# A nanobody against DsrE, one mutation at a time

The starting design was a 126-residue nanobody (VHH) modelled against the bacterial sulfur reduction protein DsrE.

Target sequence: MRVLFVVSSNPFSKDYTTIFNLVKELVKRGEVIIFFTGNGAYYTIRPETEELNKLGARLLYCAHSAHQRGIKETLPFFESSSTYNLSRIMLECQKVLSFN

Starting design: EVQLLESGGGEVQPGGSLRLSCAASGFTFSDYWMSWYRQAPGKQREWVSTIRTNGYPLYAESVKGRFTISRDNAKNTLYLQMSSLRAEDTAVYYCAAIDASNFFFRYDDEESMDYWGQGTLVTVKP

Here is the predicted structure of the unmutated complex.
């Protein structure tokens, strides 16, 4: 089962614990991508997100969103991407979870 | 034609070190995550380590602190520096590659790999 998380809420929202616990279970059942966009781009400099990567999730972010927020270097386990790629990922997945 | 050619295997005493290499050709090396897998006699092939296109490494718990994965994109070469070797590290070590442009894959799942090498034998004496 292929699952996409679209995360636009910032790292100080209450969403991270929920995202983490869901990813922990869903990676056992298939492939998980987390796409960080908007204020979610601030996750790309938060060290605790390494745990998501270690669980087996692939961590992508919108390069434009990061640029708009002054993020010049992300943590190394994030992959730069675009909203064009987001749309293509959505066509390949069975579940989409949105955190705004 | 894609090729992944491992080298550097051999016999070593417990506590010793070896450096494995994997020479890659036939694809754009810098666009691929590169992995090492190993298969001990009578066991299933298991994931050892993966290095992303940007050099970020991931390790199986059994090898953390003892093995170091690295890559040289200019030379199309993947490396595995093994130290503090133990008898249970005896295995055929395989180089594998996965295209980073695929959206859905698991870096620690051999079924996700696009290309495989033929393997190099590492024997750690009892």
């Amino acid at each position: 089962m292929r699952v996409l998380f679209v995360v636009s809420s910032n790292p100080f929202s209450k969403d991270y614990t929920t995202i983490f616990n869901l990813v922990k279970e869903l990676v056992k059942r298939g492939e998980v991508i987390i796409f960080f966009t908007g204020n979610g781009a601030y996750y790309t400099i938060r060290p605790e997100t390494e745990e998501l990567n270690k669980l087996g999730a692939r961590l992508l972010y919108c390069a434009h969103s990061a640029h708009q927020r002054g993020i010049k270097e992300t943590l190394p386990f994030f992959e730069s991407s675009s909203t064009y790629n987001l749309s293509r990922i959505m066509l390949e997945c069975q579940k989409v979870l949105s955190f705004n | 034609e894609v090729q992944l050619l491992e080298s550097g295997g051999g016999e070593v005493q417990p506590g010793g070190s070896l450096r494995l290499s994997c020479a890659a050709s036939g694809f754009t090396f810098s666009d691929y995550w590169m992995s090492w897998y190993r298969q001990a006699p009578g066991k299933q092939r298991e994931w050892v380590s993966t290095i992303r296109t940007n050099g970020y490494p991931l390790y199986a718990e059994s090898v953390k602190g003892r093995f170091t994965i690295s890559r040289d994109n200019a030379k199309n070469t993947l490396y595995l520096q093994m130290s503090s070797l133990r008898a249970e590290d005896t295995a055929v070590y395989y180089c594998a590659a996965i295209d980073a442009s695929n959206f859905f894959f698991r870096y620690d799942d051999e079924e996700s790999m696009d290309y495989w090498g033929q393997g190099t034998l590492v024997t750690v004496k009892p």

Residues are numbered sequentially along each chain, without an antibody numbering scheme. All structures and binding effects were computed, and would need experiments to confirm them.

The binder sat on the target mainly through two loops. In CDR2, Arg52, Asn54 and Tyr56 met target Glu50, Asn53, Pro76 and Phe77. In CDR3, the backbone of Ala100, Asn102 and Phe103 hydrogen-bonded to target Arg58. The rings of binder Phe103, Phe104 and Phe105 lay against the target, and binder Arg106 reached the backbone of target Val27.

## 1. p.Ser101Arg

The predicted affinity class for p.Ser101Arg was essentially unaltered. Neither serine nor arginine made a lasting target contact from this CDR3 position, so the added charge apparently had nothing to engage. The starting sequence remained the working design.

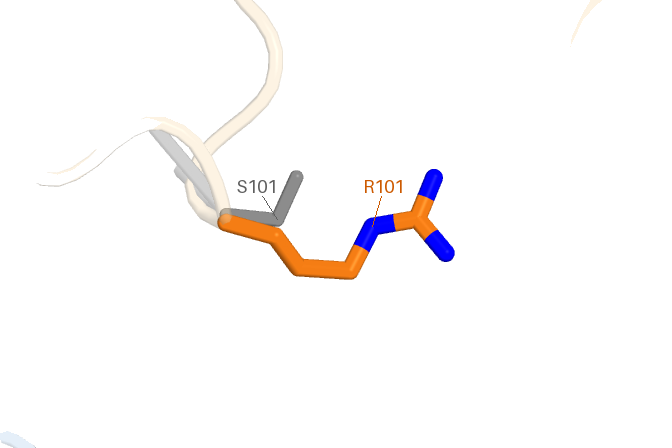
Close-up of p.Ser101Arg, with the old side chain gray and the new one orange; target residues, blue when shown, are too distant to appear. Only one of the repeated predictions is pictured each time, with dashes for its possible hydrogen bonds; the description keeps to bonds found in a majority of the models.

## 2. p.Phe103Gln

Variant p.Phe103Gln gave a predicted affinity loss. Phe103 had rested on target helix residues Asn85 and Ile89, whereas the variant could not be placed reliably. A polar amide was probably a poor substitute for the ring against isoleucine. Phe103 stayed.

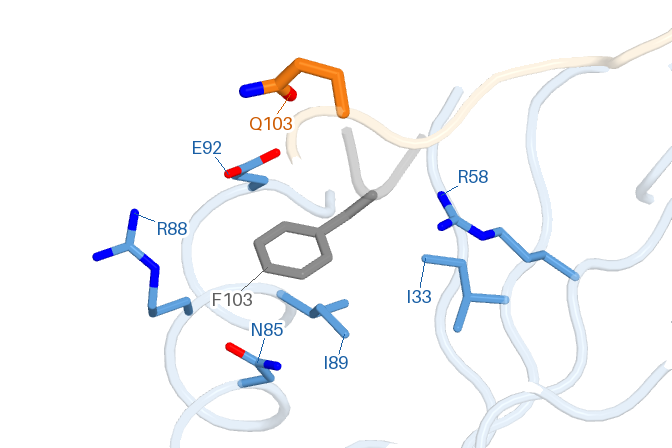
p.Phe103Gln overlaid on the earlier pose, near target Arg58, Asn85, Arg88 and Ile89.

## 3. p.Asn54His

Once p.Asn54His was introduced, the modelled interaction weakened. Asn54 had hydrogen-bonded to the backbone of Pro76 in a target loop. The bulkier histidine may not have matched that geometry, though its pose was too uncertain to tell. Asn54 was retained.

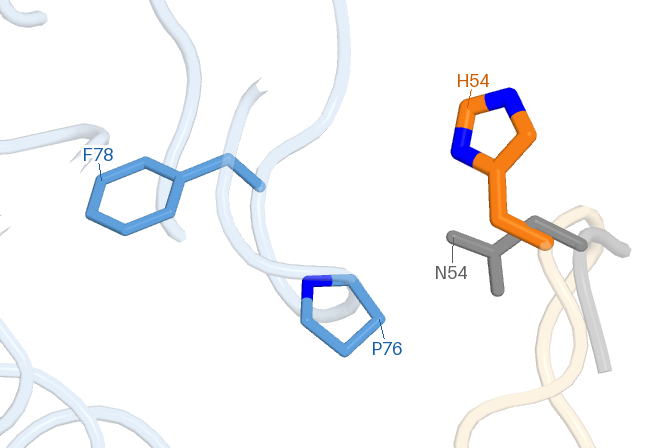
p.Asn54His beside target Pro76 and Phe78.

## 4. p.Arg52Leu

The mutation p.Arg52Leu was expected to weaken the complex. Arg52 had hydrogen-bonded to target Asn53 and the Phe77 backbone, while also lying against Phe77. No dependable pose emerged with leucine, whose side chain cannot form hydrogen bonds, a plausible cause of the loss. The mutation was dropped.

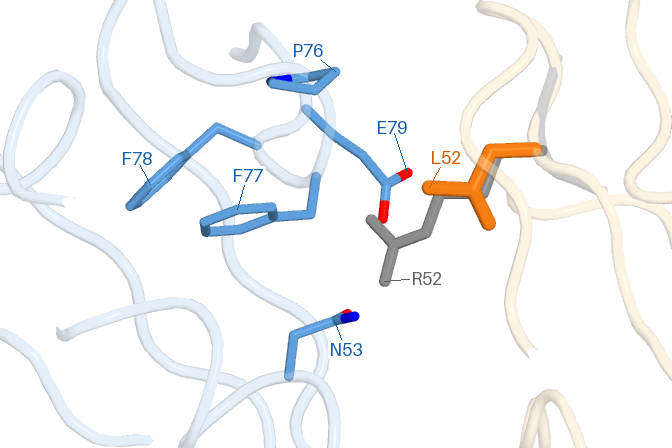
p.Arg52Leu overlaid on the earlier pose, with target Asn53 and Pro76 through Glu79.

## 5. p.Trp33Lys

Predicted affinity was compromised by p.Trp33Lys. Trp33, in CDR1, had only grazed target Arg58 and Glu79, and the variant's placement was uncertain. Such light contacts explained little, though the indole may have supported neighbouring binder loops. Trp33 stayed.

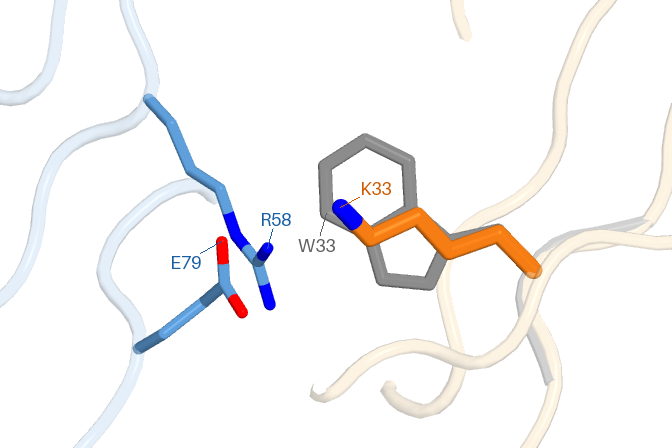
p.Trp33Lys overlaid on the earlier pose, with target Arg58 and Glu79.

## 6. p.Arg106Lys

Variant p.Arg106Lys gave a predicted affinity gain. Lysine kept arginine's hydrogen bond to the target Val27 backbone, added one to the Gly30 backbone, and settled against Gly30 and Glu31. Its compact ammonium group may have fitted among the backbone carbonyls better than the broad guanidinium. This variant became the working design.

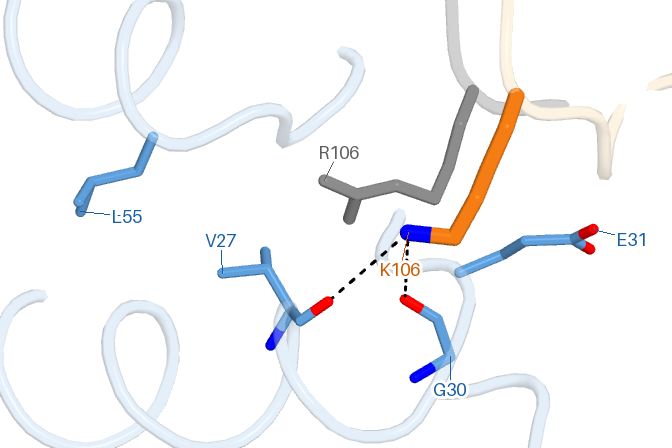
p.Arg106Lys with target Val27, Gly30, Glu31 and Leu55.

## 7. p.Asn102Gln

With p.Asn102Gln in place, the computed interaction strengthened. The CDR3 side chain grew by one methylene, while its backbone kept the same hydrogen bond to target Arg58. Elsewhere, binder Trp33 lost contact with target Arg58, and binder Tyr56 lost a hydrogen bond to target Asn53. The contacts did not explain the gain. The mutation was carried forward.

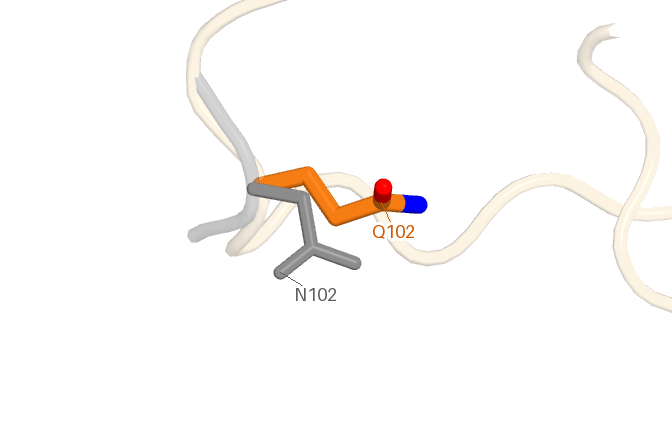
p.Asn102Gln, with no target residue near enough to draw.

## 8. p.Phe103Ala

The mutation p.Phe103Ala was expected to weaken the complex greatly. In the working design, this CDR3 ring covered target Asn85, Arg88 and Ile89. The alanine variant had no trustworthy pose, and a methyl group was presumably too small to cover that helical surface. Phe103 was kept.

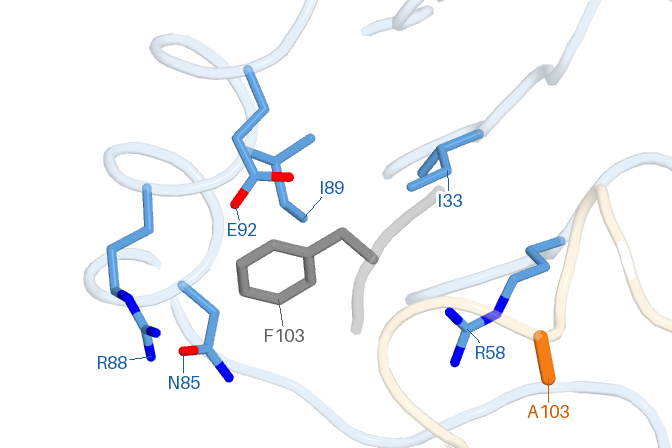
p.Phe103Ala overlaid on the earlier pose, near target Arg58, Asn85, Arg88 and Ile89.

## 9. p.Ile98Gly

Predicted affinity was severely compromised by p.Ile98Gly. Ile98 had made no persistent target contact, so lost contacts could not account for the result, and the variant could not be positioned with confidence. Glycine may have loosened the base of CDR3 by removing bulk and freeing the backbone. Ile98 stayed.

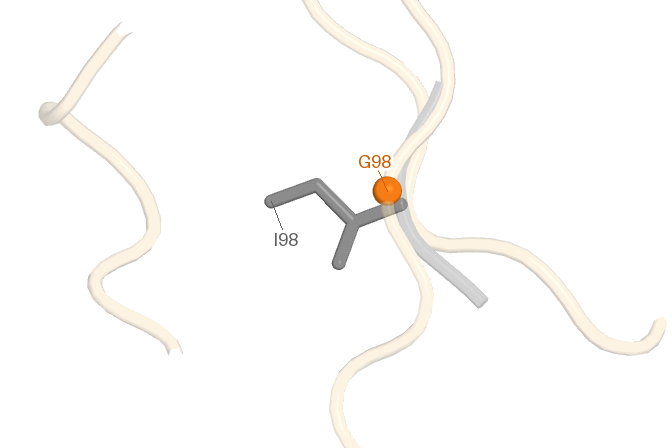
p.Ile98Gly overlaid on the earlier pose, with no target residue within drawing range.

## 10. p.Arg52Asn

Variant p.Arg52Asn gave a large predicted affinity gain. By this step, Arg52 was bonded to the target Phe77 backbone and lay against Phe77 and Glu79. Asparagine exchanged these contacts for a hydrogen bond to the target Pro76 backbone.

The rest of CDR2 gained too: Asn54 bonded to the backbone of target Phe78, Tyr56 pressed against target Glu50, and Leu58 met target Lys54. A shorter side chain may have let the loop seat more closely. Since leucine had fared poorly here, albeit in an earlier design, hydrogen bonding probably mattered as well as size. Asn52 entered the working design.

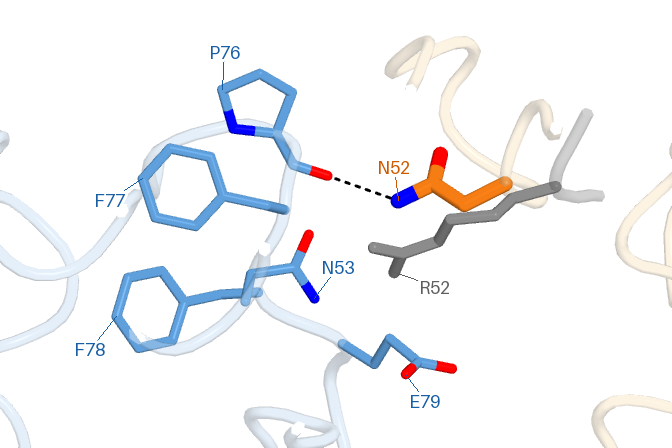
p.Arg52Asn with target Asn53 and Pro76 through Glu79.

## 11. p.Lys106Leu

Once p.Lys106Leu was introduced, the modelled interaction weakened sharply. Lys106 in CDR3 had still been bonded to the target Val27 backbone, while the leucine variant lacked a reliable pose. Both arginine and lysine offered a positive charge and hydrogen-bond donors, and leucine likely suffered for having neither. Lys106 was retained.

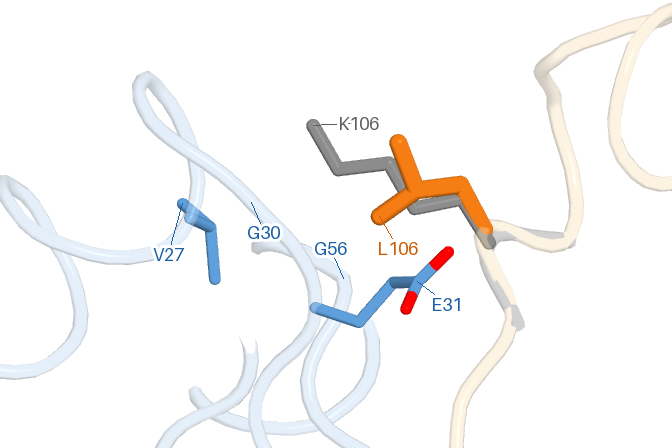
p.Lys106Leu overlaid on the earlier pose, with target Val27, Gly30, Glu31 and Gly56.

## 12. p.Tyr56Ser

The mutation p.Tyr56Ser was expected to leave the complex much weaker. Tyr56 in CDR2 had hydrogen-bonded to target Glu50 and lain across Glu50, Pro76 and Phe77. Serine touched only Pro76, the binder shifted, and binder Tyr107 lost its bond to the target Lys54 backbone. A hydroxyl seemed insufficient without the ring's reach and surface. Tyr56 stayed.

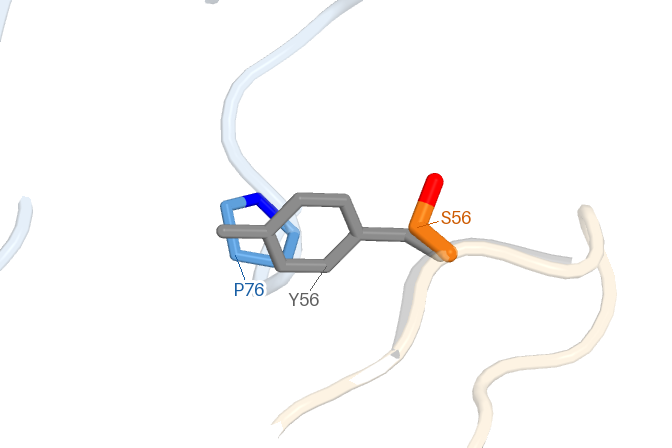
p.Tyr56Ser beside target Pro76, with the old binder overlaid on the new pose.

## 13. p.Tyr107Leu

The predicted affinity class fell with p.Tyr107Leu. Tyr107 in CDR3 had bonded to the target Lys54 backbone and rested on Gly56. Leucine held no stable contact, and binder Leu58 also lost touch with target Lys54. A flat, hydrogen-bonding side chain probably suited this stretch of backbone better than a branched hydrocarbon. The mutation was set aside.

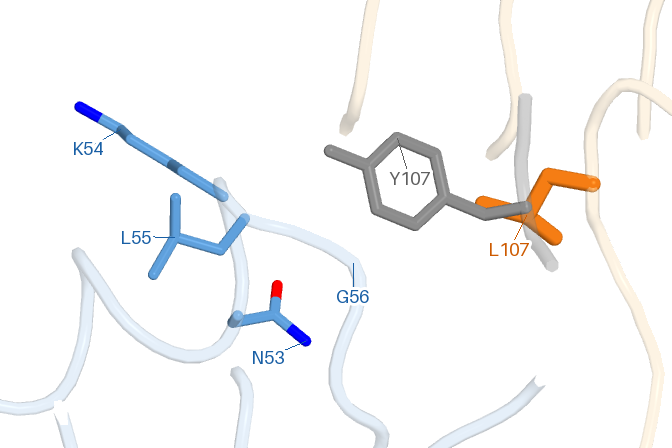
p.Tyr107Leu with target Asn53, Lys54, Leu55 and Gly56.

## 14. p.Phe104Ile

Variant p.Phe104Ile gave a large predicted affinity loss. Phe104 in CDR3 had nestled among target Arg2, Val3, Glu31, Ile33, Ile89, Glu92 and Cys93. Isoleucine remained at the site but no longer reached Val3, Ile89 or Cys93. This suggested that hydrophobicity alone was not enough, and that the ring's length and shape mattered. Phe104 was kept.

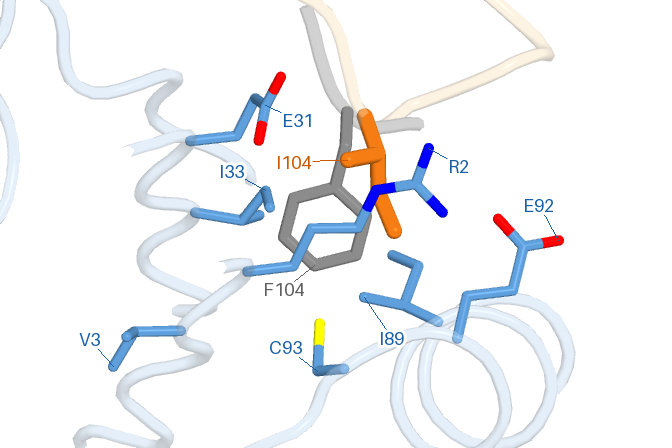
p.Phe104Ile among target Arg2, Val3, Glu31, Ile33, Ile89, Glu92 and Cys93.

## 15. p.Phe103Gly

With p.Phe103Gly in place, the computed interaction became far weaker. Packing against target Asn85, Arg88 and Ile89 disappeared, as did the backbone hydrogen bond to target Arg58. Glycine could in principle have made that bond, so the ring may also have helped position the CDR3 backbone. Phe103 stayed.

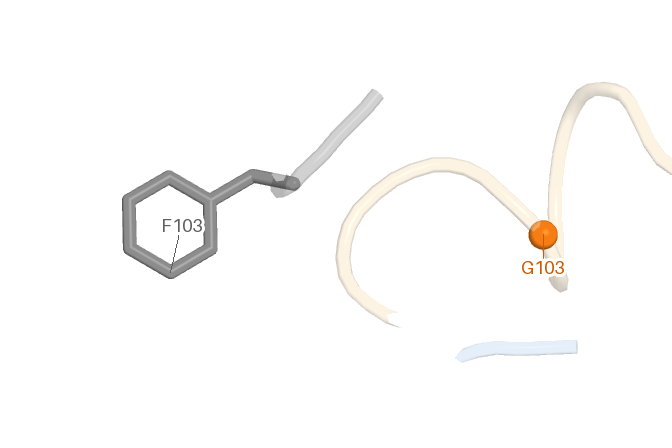
p.Phe103Gly, with the old binder overlaid on the new pose and no target residue close enough to draw.

## 16. p.Phe105Trp

The mutation p.Phe105Trp was expected to weaken the complex severely. Both rings leaned on target Arg58, so the contacts left the loss unexplained. The larger indole might have been harder to accommodate within CDR3. The working design kept Phe105.

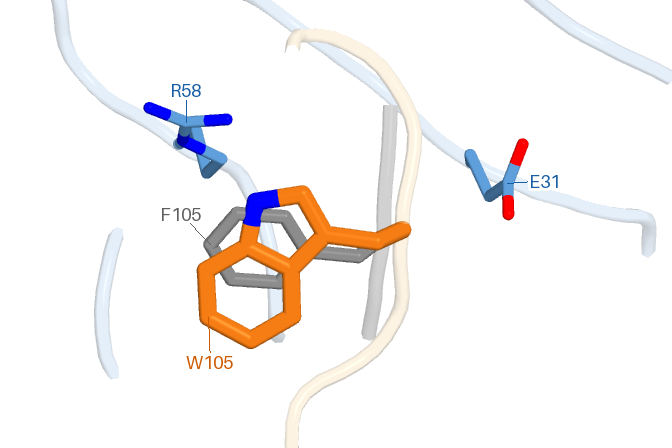
p.Phe105Trp with target Glu31 and Arg58.

## The resulting design

The best design overall carried p.Arg52Asn, p.Asn102Gln and p.Arg106Lys. It was predicted to bind far better than the start, and its interface was modelled with confidence.

Final design: EVQLLESGGGEVQPGGSLRLSCAASGFTFSDYWMSWYRQAPGKQREWVSTINTNGYPLYAESVKGRFTISRDNAKNTLYLQMSSLRAEDTAVYYCAAIDASQFFFKYDDEESMDYWGQGTLVTVKP

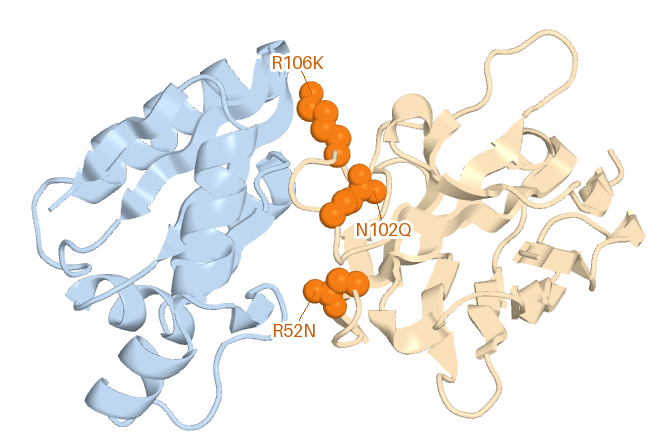
The whole final complex, with the target pale blue, the binder pale orange and side chains that differ from the start as orange spheres.

## What DsrE wants from a binder

In CDR3, the predictions favored backbone hydrogen bonds from positions 100, 102 and 103 to target Arg58, together with a run of phenylalanines: Phe103 on the target helix around Ile89, Phe104 between that helix and the strands, and Phe105 against Arg58. They preferred lysine at 106 and tyrosine at 107, both bonding to target backbone, and glutamine over asparagine at 102 for reasons that remained unclear.

In CDR2, they favored short amides at 52 and 54, facing the backbone of the target loop from Pro76 to Phe78, and tyrosine at 56 to link that loop with target Glu50.

The predictions argued against replacing the contacting rings with smaller or non-aromatic side chains, enlarging binder Asn54 or Phe105, and putting leucine where a side chain supplied a hydrogen bond. They also favored keeping binder Trp33 and Ile98, although these touched the target little or not at all.